# Redesigning a minibinder against ParA

The target is the chromosome partitioning protein ParA from the Vibrio harveyi group, possibly a single domain of it: MSKSVKINFTEMEYKTQIDNKKKSGYSTLSAYMRAILNRTMVVKPVVLEASKNFFHKTSGIFKDISSIASHLENGKQLDRQEVELVFQAFEVLKREFQETRLLLINCFTEDTAYEIAKEHISIEKLEKLIQEKKRTNYDI

The starting design is a 68-residue minibinder: DEEEEDVAAVAKALKPFVKAANGKDADEAIFALFDVLDLIFESDLDLEEQAKFFKDLSKGVKKLLKKQ

In silico complex, binder last:
């Protein structure tokens, strides 16, 4: 047997949730609310998972750059191939960093997600994501 | 001089990342890392100057991936 909970909304709260359900593509408010509750309970894990995925993808890049940098500190010079490897590593790192930030922007700066995210990450971090969203959307 | 100013800015931004990595706080660490990487990618630092920062970055990433 399923379990249920009664939730009372103000008129404005109800209209907001109906609109948010429609924007999200759910057929019922119940399905929408269950998805939000599950995402709300995992908001910190979503940031944590994105962080761990980014660090796993880039740890070799950081290690490679660190090894080359240690080579330079020992007074040795880089040849052309090694310089090209560093620039390539920076390009991959830049791409992964931008993709991860875009993921967080998409997760936490839409109307409903933003209000939920305010409970779980600092307003300073949210504002930085909003600022980056404006920068990327400023382009042609 | 502009390189000294860039070094100081990156070094300042690196401290919160090192703190978060030491505490194994990956969500704090990724936001701090974004600040560091933004500064590095916008600077004209040479590879030797970057070496100090990437050594600390690599150590921090290793700590964040370590279980326990």
């Amino acid at each position: 047997m399923s379990k249920s909970v009664k939730i009372n909304f103000t008129e404005m709260e109800y209209k907001t949730q109906i609109d948010n359900k429609k924007k999200s593509g759910y057929s019922t408010l119940s399905a929408y609310m269950r998805a939000i509750l599950n995402r709300t309970m995992v908001v910190k894990p979503v940031v944590l998972e994105a962080s761990k995925n980014f660090f796993h993808k880039t740890s070799g890049i950081f290690k490679d750059i660190s090894s080359i940098a240690s080579h330079l500190e020992n007074g040795k010079q880089l040849d052309r191939q090694e310089v090209e490897l560093v620039f390539q590593a920076f390009e991959v790192l830049k791409r992964e960093f931008q993709e991860t930030r875009l993921l967080l922007i998409n997760c936490f700066t839409e109307d409903t997600a933003y209000e939920i995210a305010k409970e779980h990450i600092s307003i300073e971090k949210l504002e930085k994501l909003i600022q980056e969203k404006k920068r990327t959307n400023y382009d042609i | 001089d502009e390189e000294e100013e860039d070094v100081a800015a990156v070094a300042k931004a690196l401290k919160p990342f090192v703190k978060a990595a030491n505490g194994k706080d990956a969500d704090e660490a990724i936001f701090a890392l974004f600040d560091v990487l933004d500064l590095i990618f916008e600077s004209d630092l040479d590879l030797e100057e970057q070496a100090k920062f990437f050594k600390d970055l690599s150590k921090g990433v290793k700590k964040l991936l370590k279980k326990q």

The site is largely helical, with a hydrophobic surface that includes target Phe55, Phe62, Phe90 and Phe97, alongside charged Glu73, Arg101 and Lys125. The binder meets it with its second and third helices.

All structures and binding effects here are computed predictions, not measurements. Each trial modifies the baseline, the best design so far. Residues belong to the binder unless assigned to the target.

## Trial 1: Asp38Pro and Lys55Tyr

Asp38 in helix 2 forms a salt bridge with target Arg101, as Lys55 in helix 3 does with target Glu73. What do proline and tyrosine do here?

Prediction: A large predicted loss, with no reliable binding pose. Both charge pairs are removed, and proline probably also disrupts the helix.

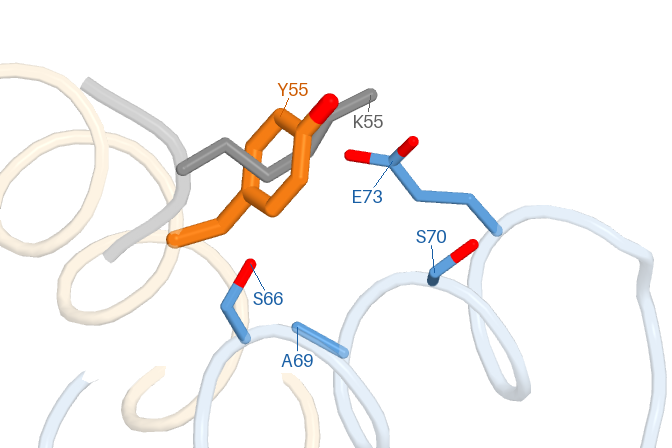
Lys55Tyr beside target Ala69 and Glu73, with the old side chain gray, the new one orange and target residues blue. In every panel, a dashed line is a polar contact in that particular model; the text goes by what most predictions agree on, which may be fewer bonds.

## Trial 2: Asp38Glu, Val61Ala and Gln68Leu

Asp38 pairs with target Arg101, Val61 in helix 3 touches target Phe55, Ser59 and Phe62, and terminal Gln68 has no consistent partner. How do these replacements fare?

Prediction: Predicted binding is much weaker, and the binder's placement is uncertain. Glutamate keeps the charge but may overreach, while alanine may leave a gap.

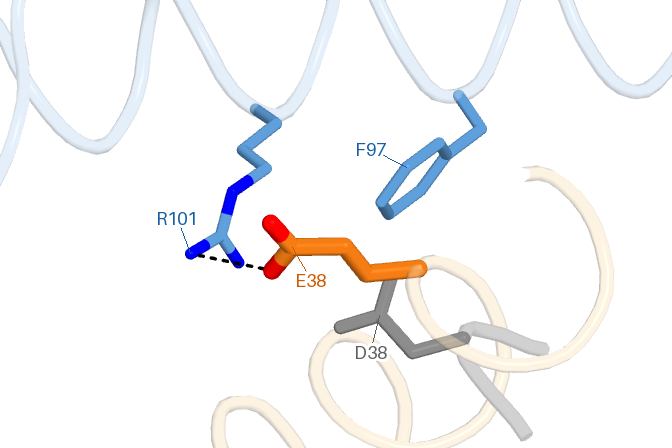
Asp38Glu near target Phe97 and Arg101.

## Trial 3: Phe41Gln and Val61Leu

Phe41 in helix 2 lies against target Lys94, and Val61 against target Phe55, Ser59 and Phe62. What if the first turns polar and the second grows?

Prediction: The design ranks far lower and has no dependable pose. Lost aromatic packing, crowding at position 61 or both could be responsible.

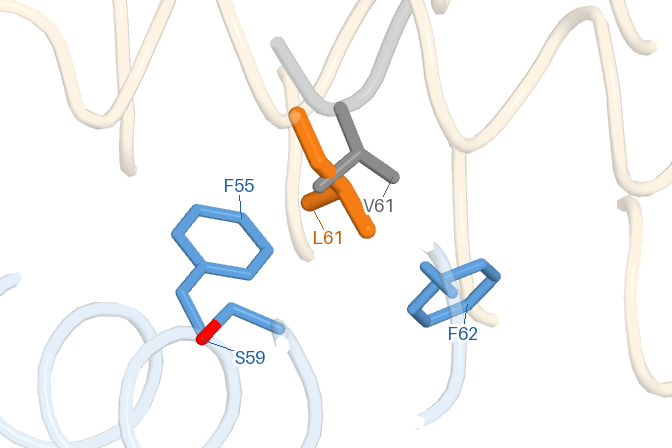
Val61Leu among target Phe55, Ser59 and Phe62.

## Trial 4: Gln68Leu

Gln68 ends the chain without a lasting target contact. What does leucine do on its own?

Prediction: Predicted affinity falls. The pose becomes uncertain, so contacts cannot explain why.

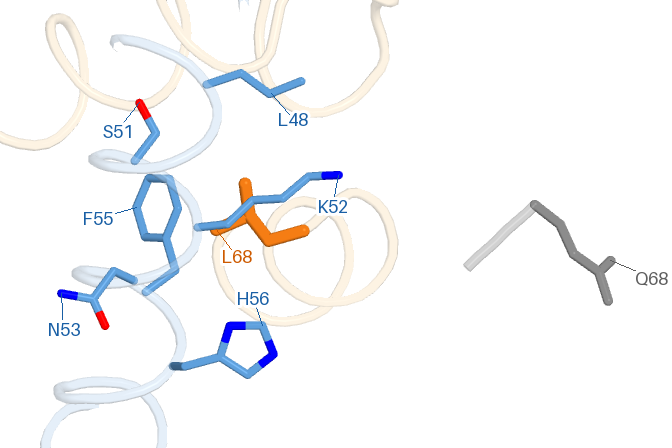
Gln68Leu, overlaid on the baseline pose, near target Lys52, Phe55 and His56.

## Trial 5: Asp27Thr

Asp27, early in helix 2, rests on target Val47. How does neutral threonine compare?

Prediction: A predicted gain, and Asp27Thr enters the baseline. Threonine still touches target Val47, and its methyl group and lack of charge probably suit that nonpolar neighbor better.

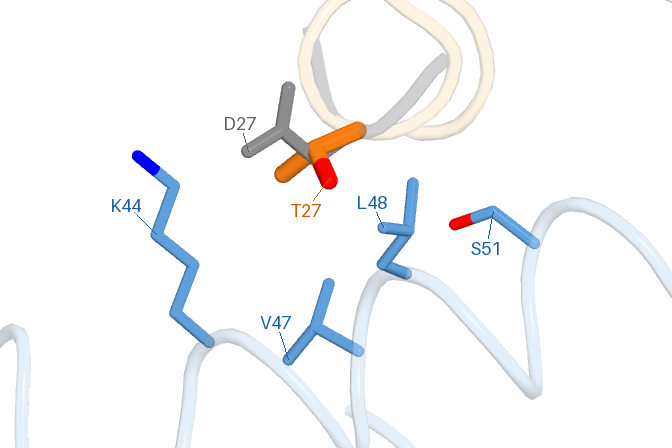
Asp27Thr beside target Val47 and Leu48.

## Trial 6: Ile30Asn, Gln50Lys and Lys55His

Ile30 in helix 2 sits among target Ser51, Phe54, Phe55 and Leu104. In helix 3, Gln50 touches target Phe90 and Lys55 pairs with target Glu73. What follows from replacing all three?

Prediction: Predicted affinity falls sharply, leaving no trustworthy pose. Polar asparagine probably fits poorly in this oily pocket, and mostly neutral histidine is unlikely to preserve the salt bridge.

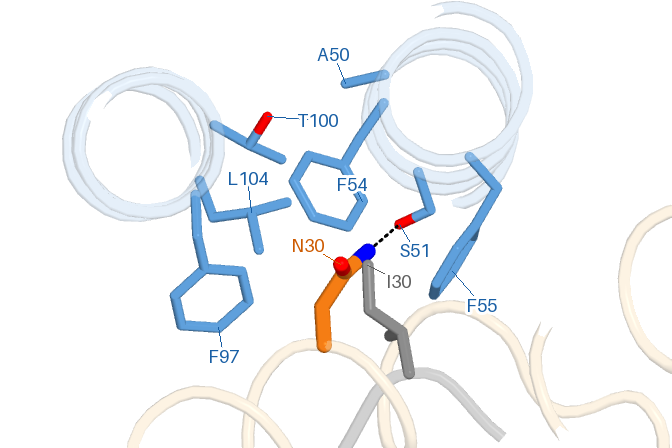
Ile30Asn among target Ser51, Phe54, Phe55 and Leu104.

## Trial 7: Val10Ile and Thr27Leu

Val10 in helix 1 has no regular target contact, while Thr27 touches target Val47. What do larger aliphatic side chains bring?

Prediction: Predicted binding is stronger, and both replacements carry forward. Leu27 spans target Val47 and Ile121, while Glu48 and Lys52 pick up target Leu78 and Leu72, respectively. Leucine's reach may help, although Ile10, still off the interface, could contribute through the binder's fold.

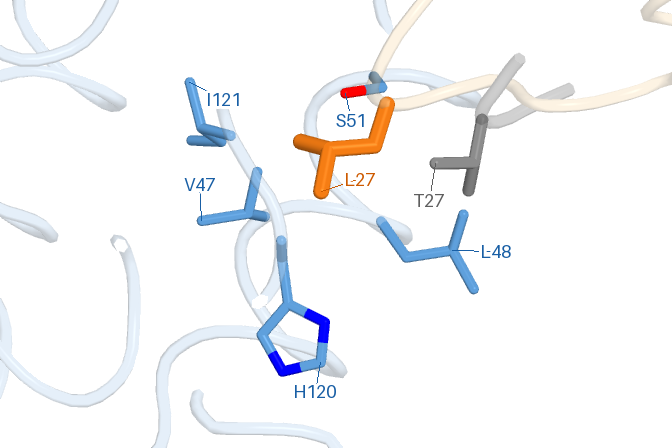
Thr27Leu near target Val47 and Ile121.

## Trial 8: Ile30Met and Phe31Glu

Ile30 touches target Ser51, Phe54, Phe55 and Leu104. Its neighbor Phe31 meets target Leu104, Phe108, Ile121, Lys125 and Leu129. How do methionine and glutamate compare?

Prediction: This variant ranks far lower. Neither residue reaches target Leu104, and Glu31 retains only target Ile121 and Lys125. Exchanging a well-packed ring for a charge is the likelier cause, though it is not tested alone.

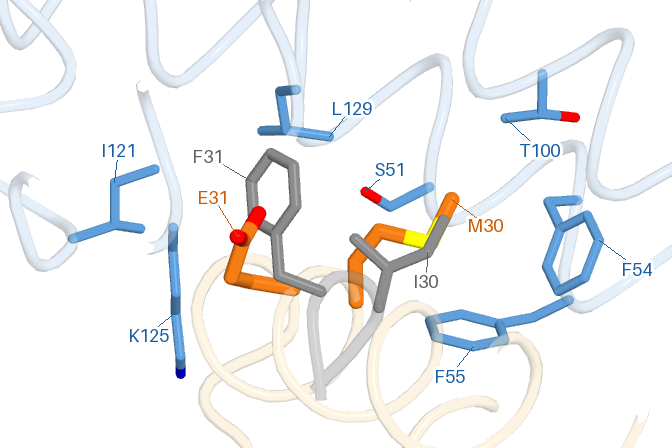
Ile30Met and Phe31Glu with target Phe54, Phe55, Ile121 and Lys125.

## Trial 9: Ala26Leu and Phe34Lys

In helix 2, Ala26 grazes the surface around target Ser51, and Phe34 nestles against target Phe97, Thr100, Arg101 and Leu104. What happens with leucine and lysine?

Prediction: The predicted loss is large. Leu26 touches target Phe55, and Lys34 pairs with target Glu132 but sits near positive target Arg101, whose salt bridge to Asp38 disappears. Repulsion and reduced packing probably outweigh the new contacts.

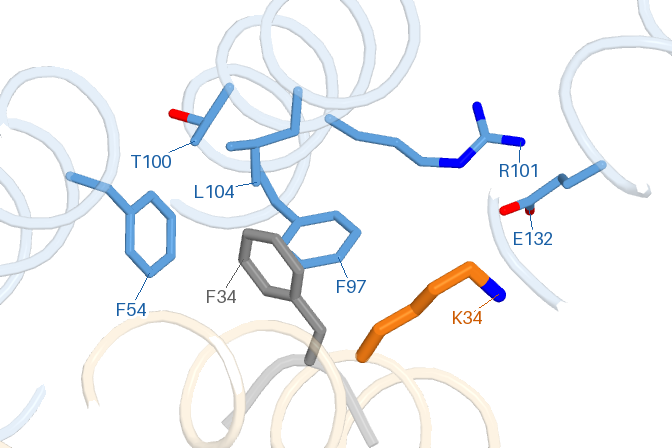
Phe34Lys near target Phe97, Arg101 and Glu132.

## Trial 10: Phe34Leu and Phe54Val

Phe34 occupies the pocket by target Phe97, while binder Phe54 in helix 3 contacts target Phe62, Ile65, Phe90 and Leu93. What if both shrink but stay hydrophobic?

Prediction: Predicted binding is far weaker. Leu34 keeps only target Phe97, and Val54 loses target Leu93. Side-chain size appears to matter as well as hydrophobicity.

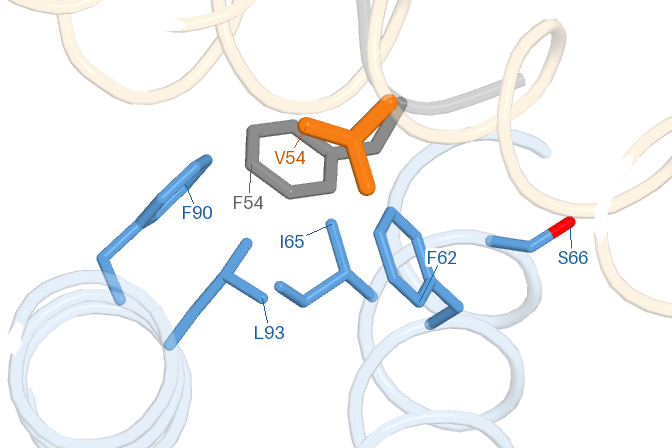
Phe54Val among target Phe62, Ile65, Phe90 and Leu93.

## Trial 11: Leu27Tyr and Glu48Gln

Leu27 touches target Val47 and Ile121, and Glu48 in helix 3 touches target Leu72 and Leu78. What comes of adding a ring and removing a charge?

Prediction: The design ranks about level, so the baseline stays. Tyr27 contacts target Lys44, Val47 and His120, and Gln48 keeps the same partners. Tyrosine seems to trade one patch for a comparable one.

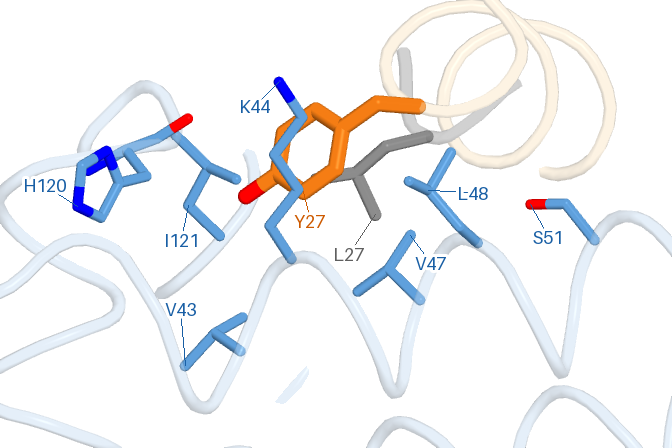
Leu27Tyr beside target Lys44, Val47, His120 and Ile121.

## Trial 12: Glu28Asp and Glu48Lys

Glu28 in helix 2 brushes target His120, Ile121, Ser122 and Lys125, while Glu48 rests on target Leu72 and Leu78. What if one shortens and the other reverses charge?

Prediction: Predicted affinity falls. Asp28 skims only target His120, Lys48 loses target Leu78, and binder Lys52 leaves target Leu72. Repulsion between these two lysines, one turn apart, may disturb this edge.

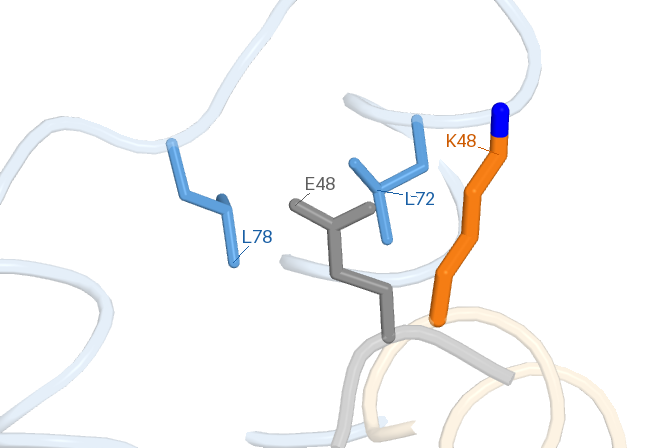
Glu48Lys near target Leu72 and Leu78.

## Trial 13: Phe34Ser and Asp35Val

Phe34 contacts target Phe97, Thr100, Arg101 and Leu104, and adjacent Asp35 forms a salt bridge with target Lys128. How do serine and valine fare?

Prediction: A large predicted loss follows. Ser34 touches target Phe97 and hydrogen-bonds to target Arg101, but Val35 finds no steady partner, and Phe31 loses target Leu104 and Phe108. The hydrogen bond apparently cannot repay the missing packing and charge pair.

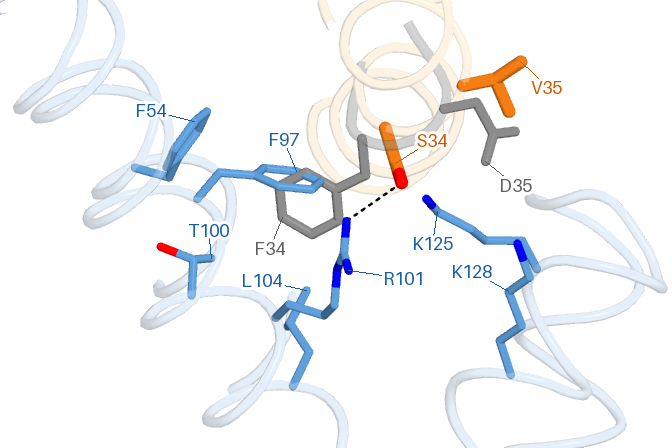
Phe34Ser and Asp35Val with target Phe97, Arg101 and Lys128.

## Trial 14: Ala26Thr and Phe54Met

Ala26 lightly meets target Ser51 and its neighbors, while binder Phe54 lies among target Phe62, Ile65, Phe90 and Leu93. What do threonine and methionine change?

Prediction: The design ranks lower. Thr26 contacts target Ser51 and Phe55, Ala29 loses target Phe55, and Met54 keeps the ring's partners. The contacts give no clear explanation, though flexible methionine may fit less snugly.

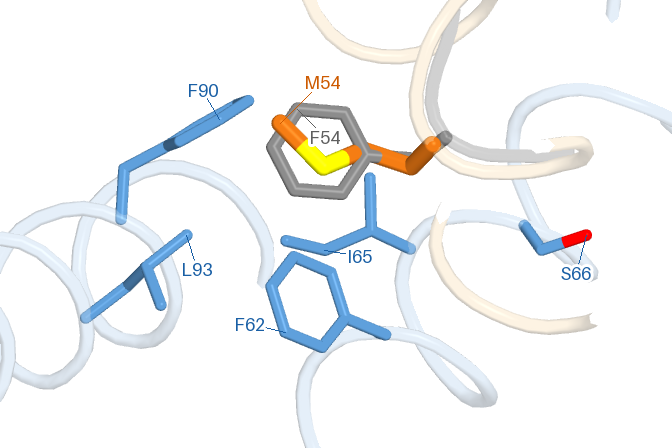
Phe54Met among target Phe62, Ile65, Phe90 and Leu93.

## Trial 15: Leu33Glu, Glu48Arg and Lys52Asn

Leu33 in helix 2 faces target Phe54, Phe55 and Phe62. Binder Glu48 and Lys52 share target Leu72. What does altering the charge at all three positions do?

Prediction: Predicted binding is much weaker, with no well-defined pose. Burying glutamate among aromatic rings is probably costly, though the other replacements may contribute.

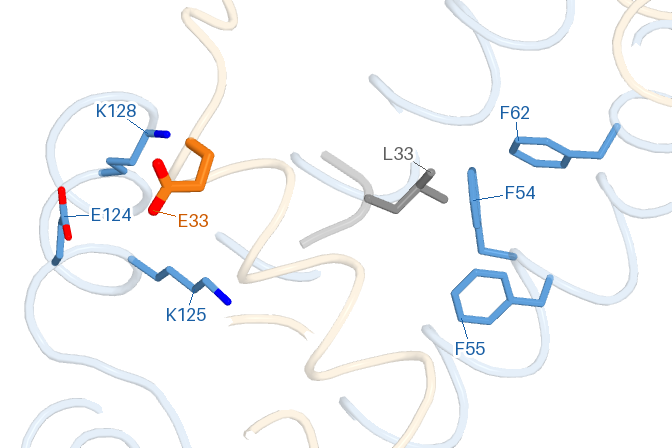
Leu33Glu, overlaid on the baseline pose, near target Phe54, Phe55 and Phe62.

## Trial 16: Gln50Arg, Lys52Leu and Gln68Leu

Gln50 touches target Phe90, binder Lys52 touches target Leu72, and Gln68 lacks a stable partner. How do an arginine and two leucines fare?

Prediction: Predicted affinity rises, and all three replacements are kept. Arg50 stays on target Phe90, Leu52 covers target Ala69 and Leu72, and Leu68 reaches target Lys52 and Phe55. Elsewhere, Asp25 gains a hydrogen bond to target His120, while Ile30 loses target Phe54 and Phe55. Broader nonpolar coverage may help, but Gln68Leu alone gives a predicted loss in trial 4, so any benefit from it would depend on context.

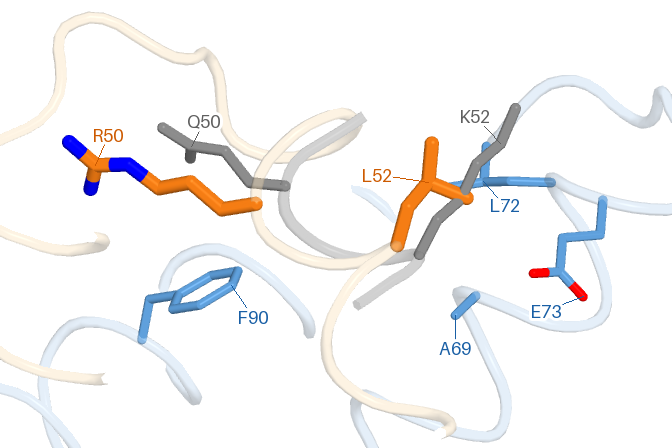
Lys52Leu and Gln50Arg with target Ala69, Leu72 and Phe90.

## The design with Val10Ile, Asp27Leu, Gln50Arg, Lys52Leu and Gln68Leu

The design from trial 16 is the best overall. It ranks far higher than the start and has a confidently predicted interface.

Its sequence is: DEEEEDVAAIAKALKPFVKAANGKDALEAIFALFDVLDLIFESDLDLEERALFFKDLSKGVKKLLKKL

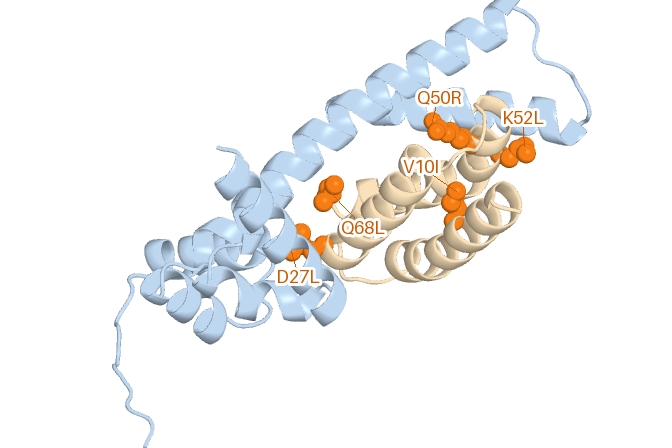
The final complex, with the target pale blue, the binder pale orange and side chains that differ from the start as orange spheres.

## What ParA wants from a binder

The predictions favor a broad hydrophobic face across two helices. On helix 2, Phe31 meets target Phe108 and Ile121, Leu33 meets target Phe55 and Phe62, and Phe34, Leu37 and Phe41 surround target Phe97. On helix 3, binder Phe54 spans target Phe62 and Phe90, while Val61 rests on target Phe55 and Phe62. Salt bridges from Asp38 to target Arg101 and from Lys55 to target Glu73 flank this face.

The predicted gains come at the periphery. They favor an uncharged residue at position 27, such as leucine, and Arg50, Leu52 and Leu68 as a set.

The predictions disfavor giving up the rings at positions 31, 34, 41 and 54, putting polar groups at 30 or 33, resizing Val61, or disturbing the flanking salt bridges. That evidence comes from combined replacements, so it supports preserving the face as a whole more firmly than any single residue.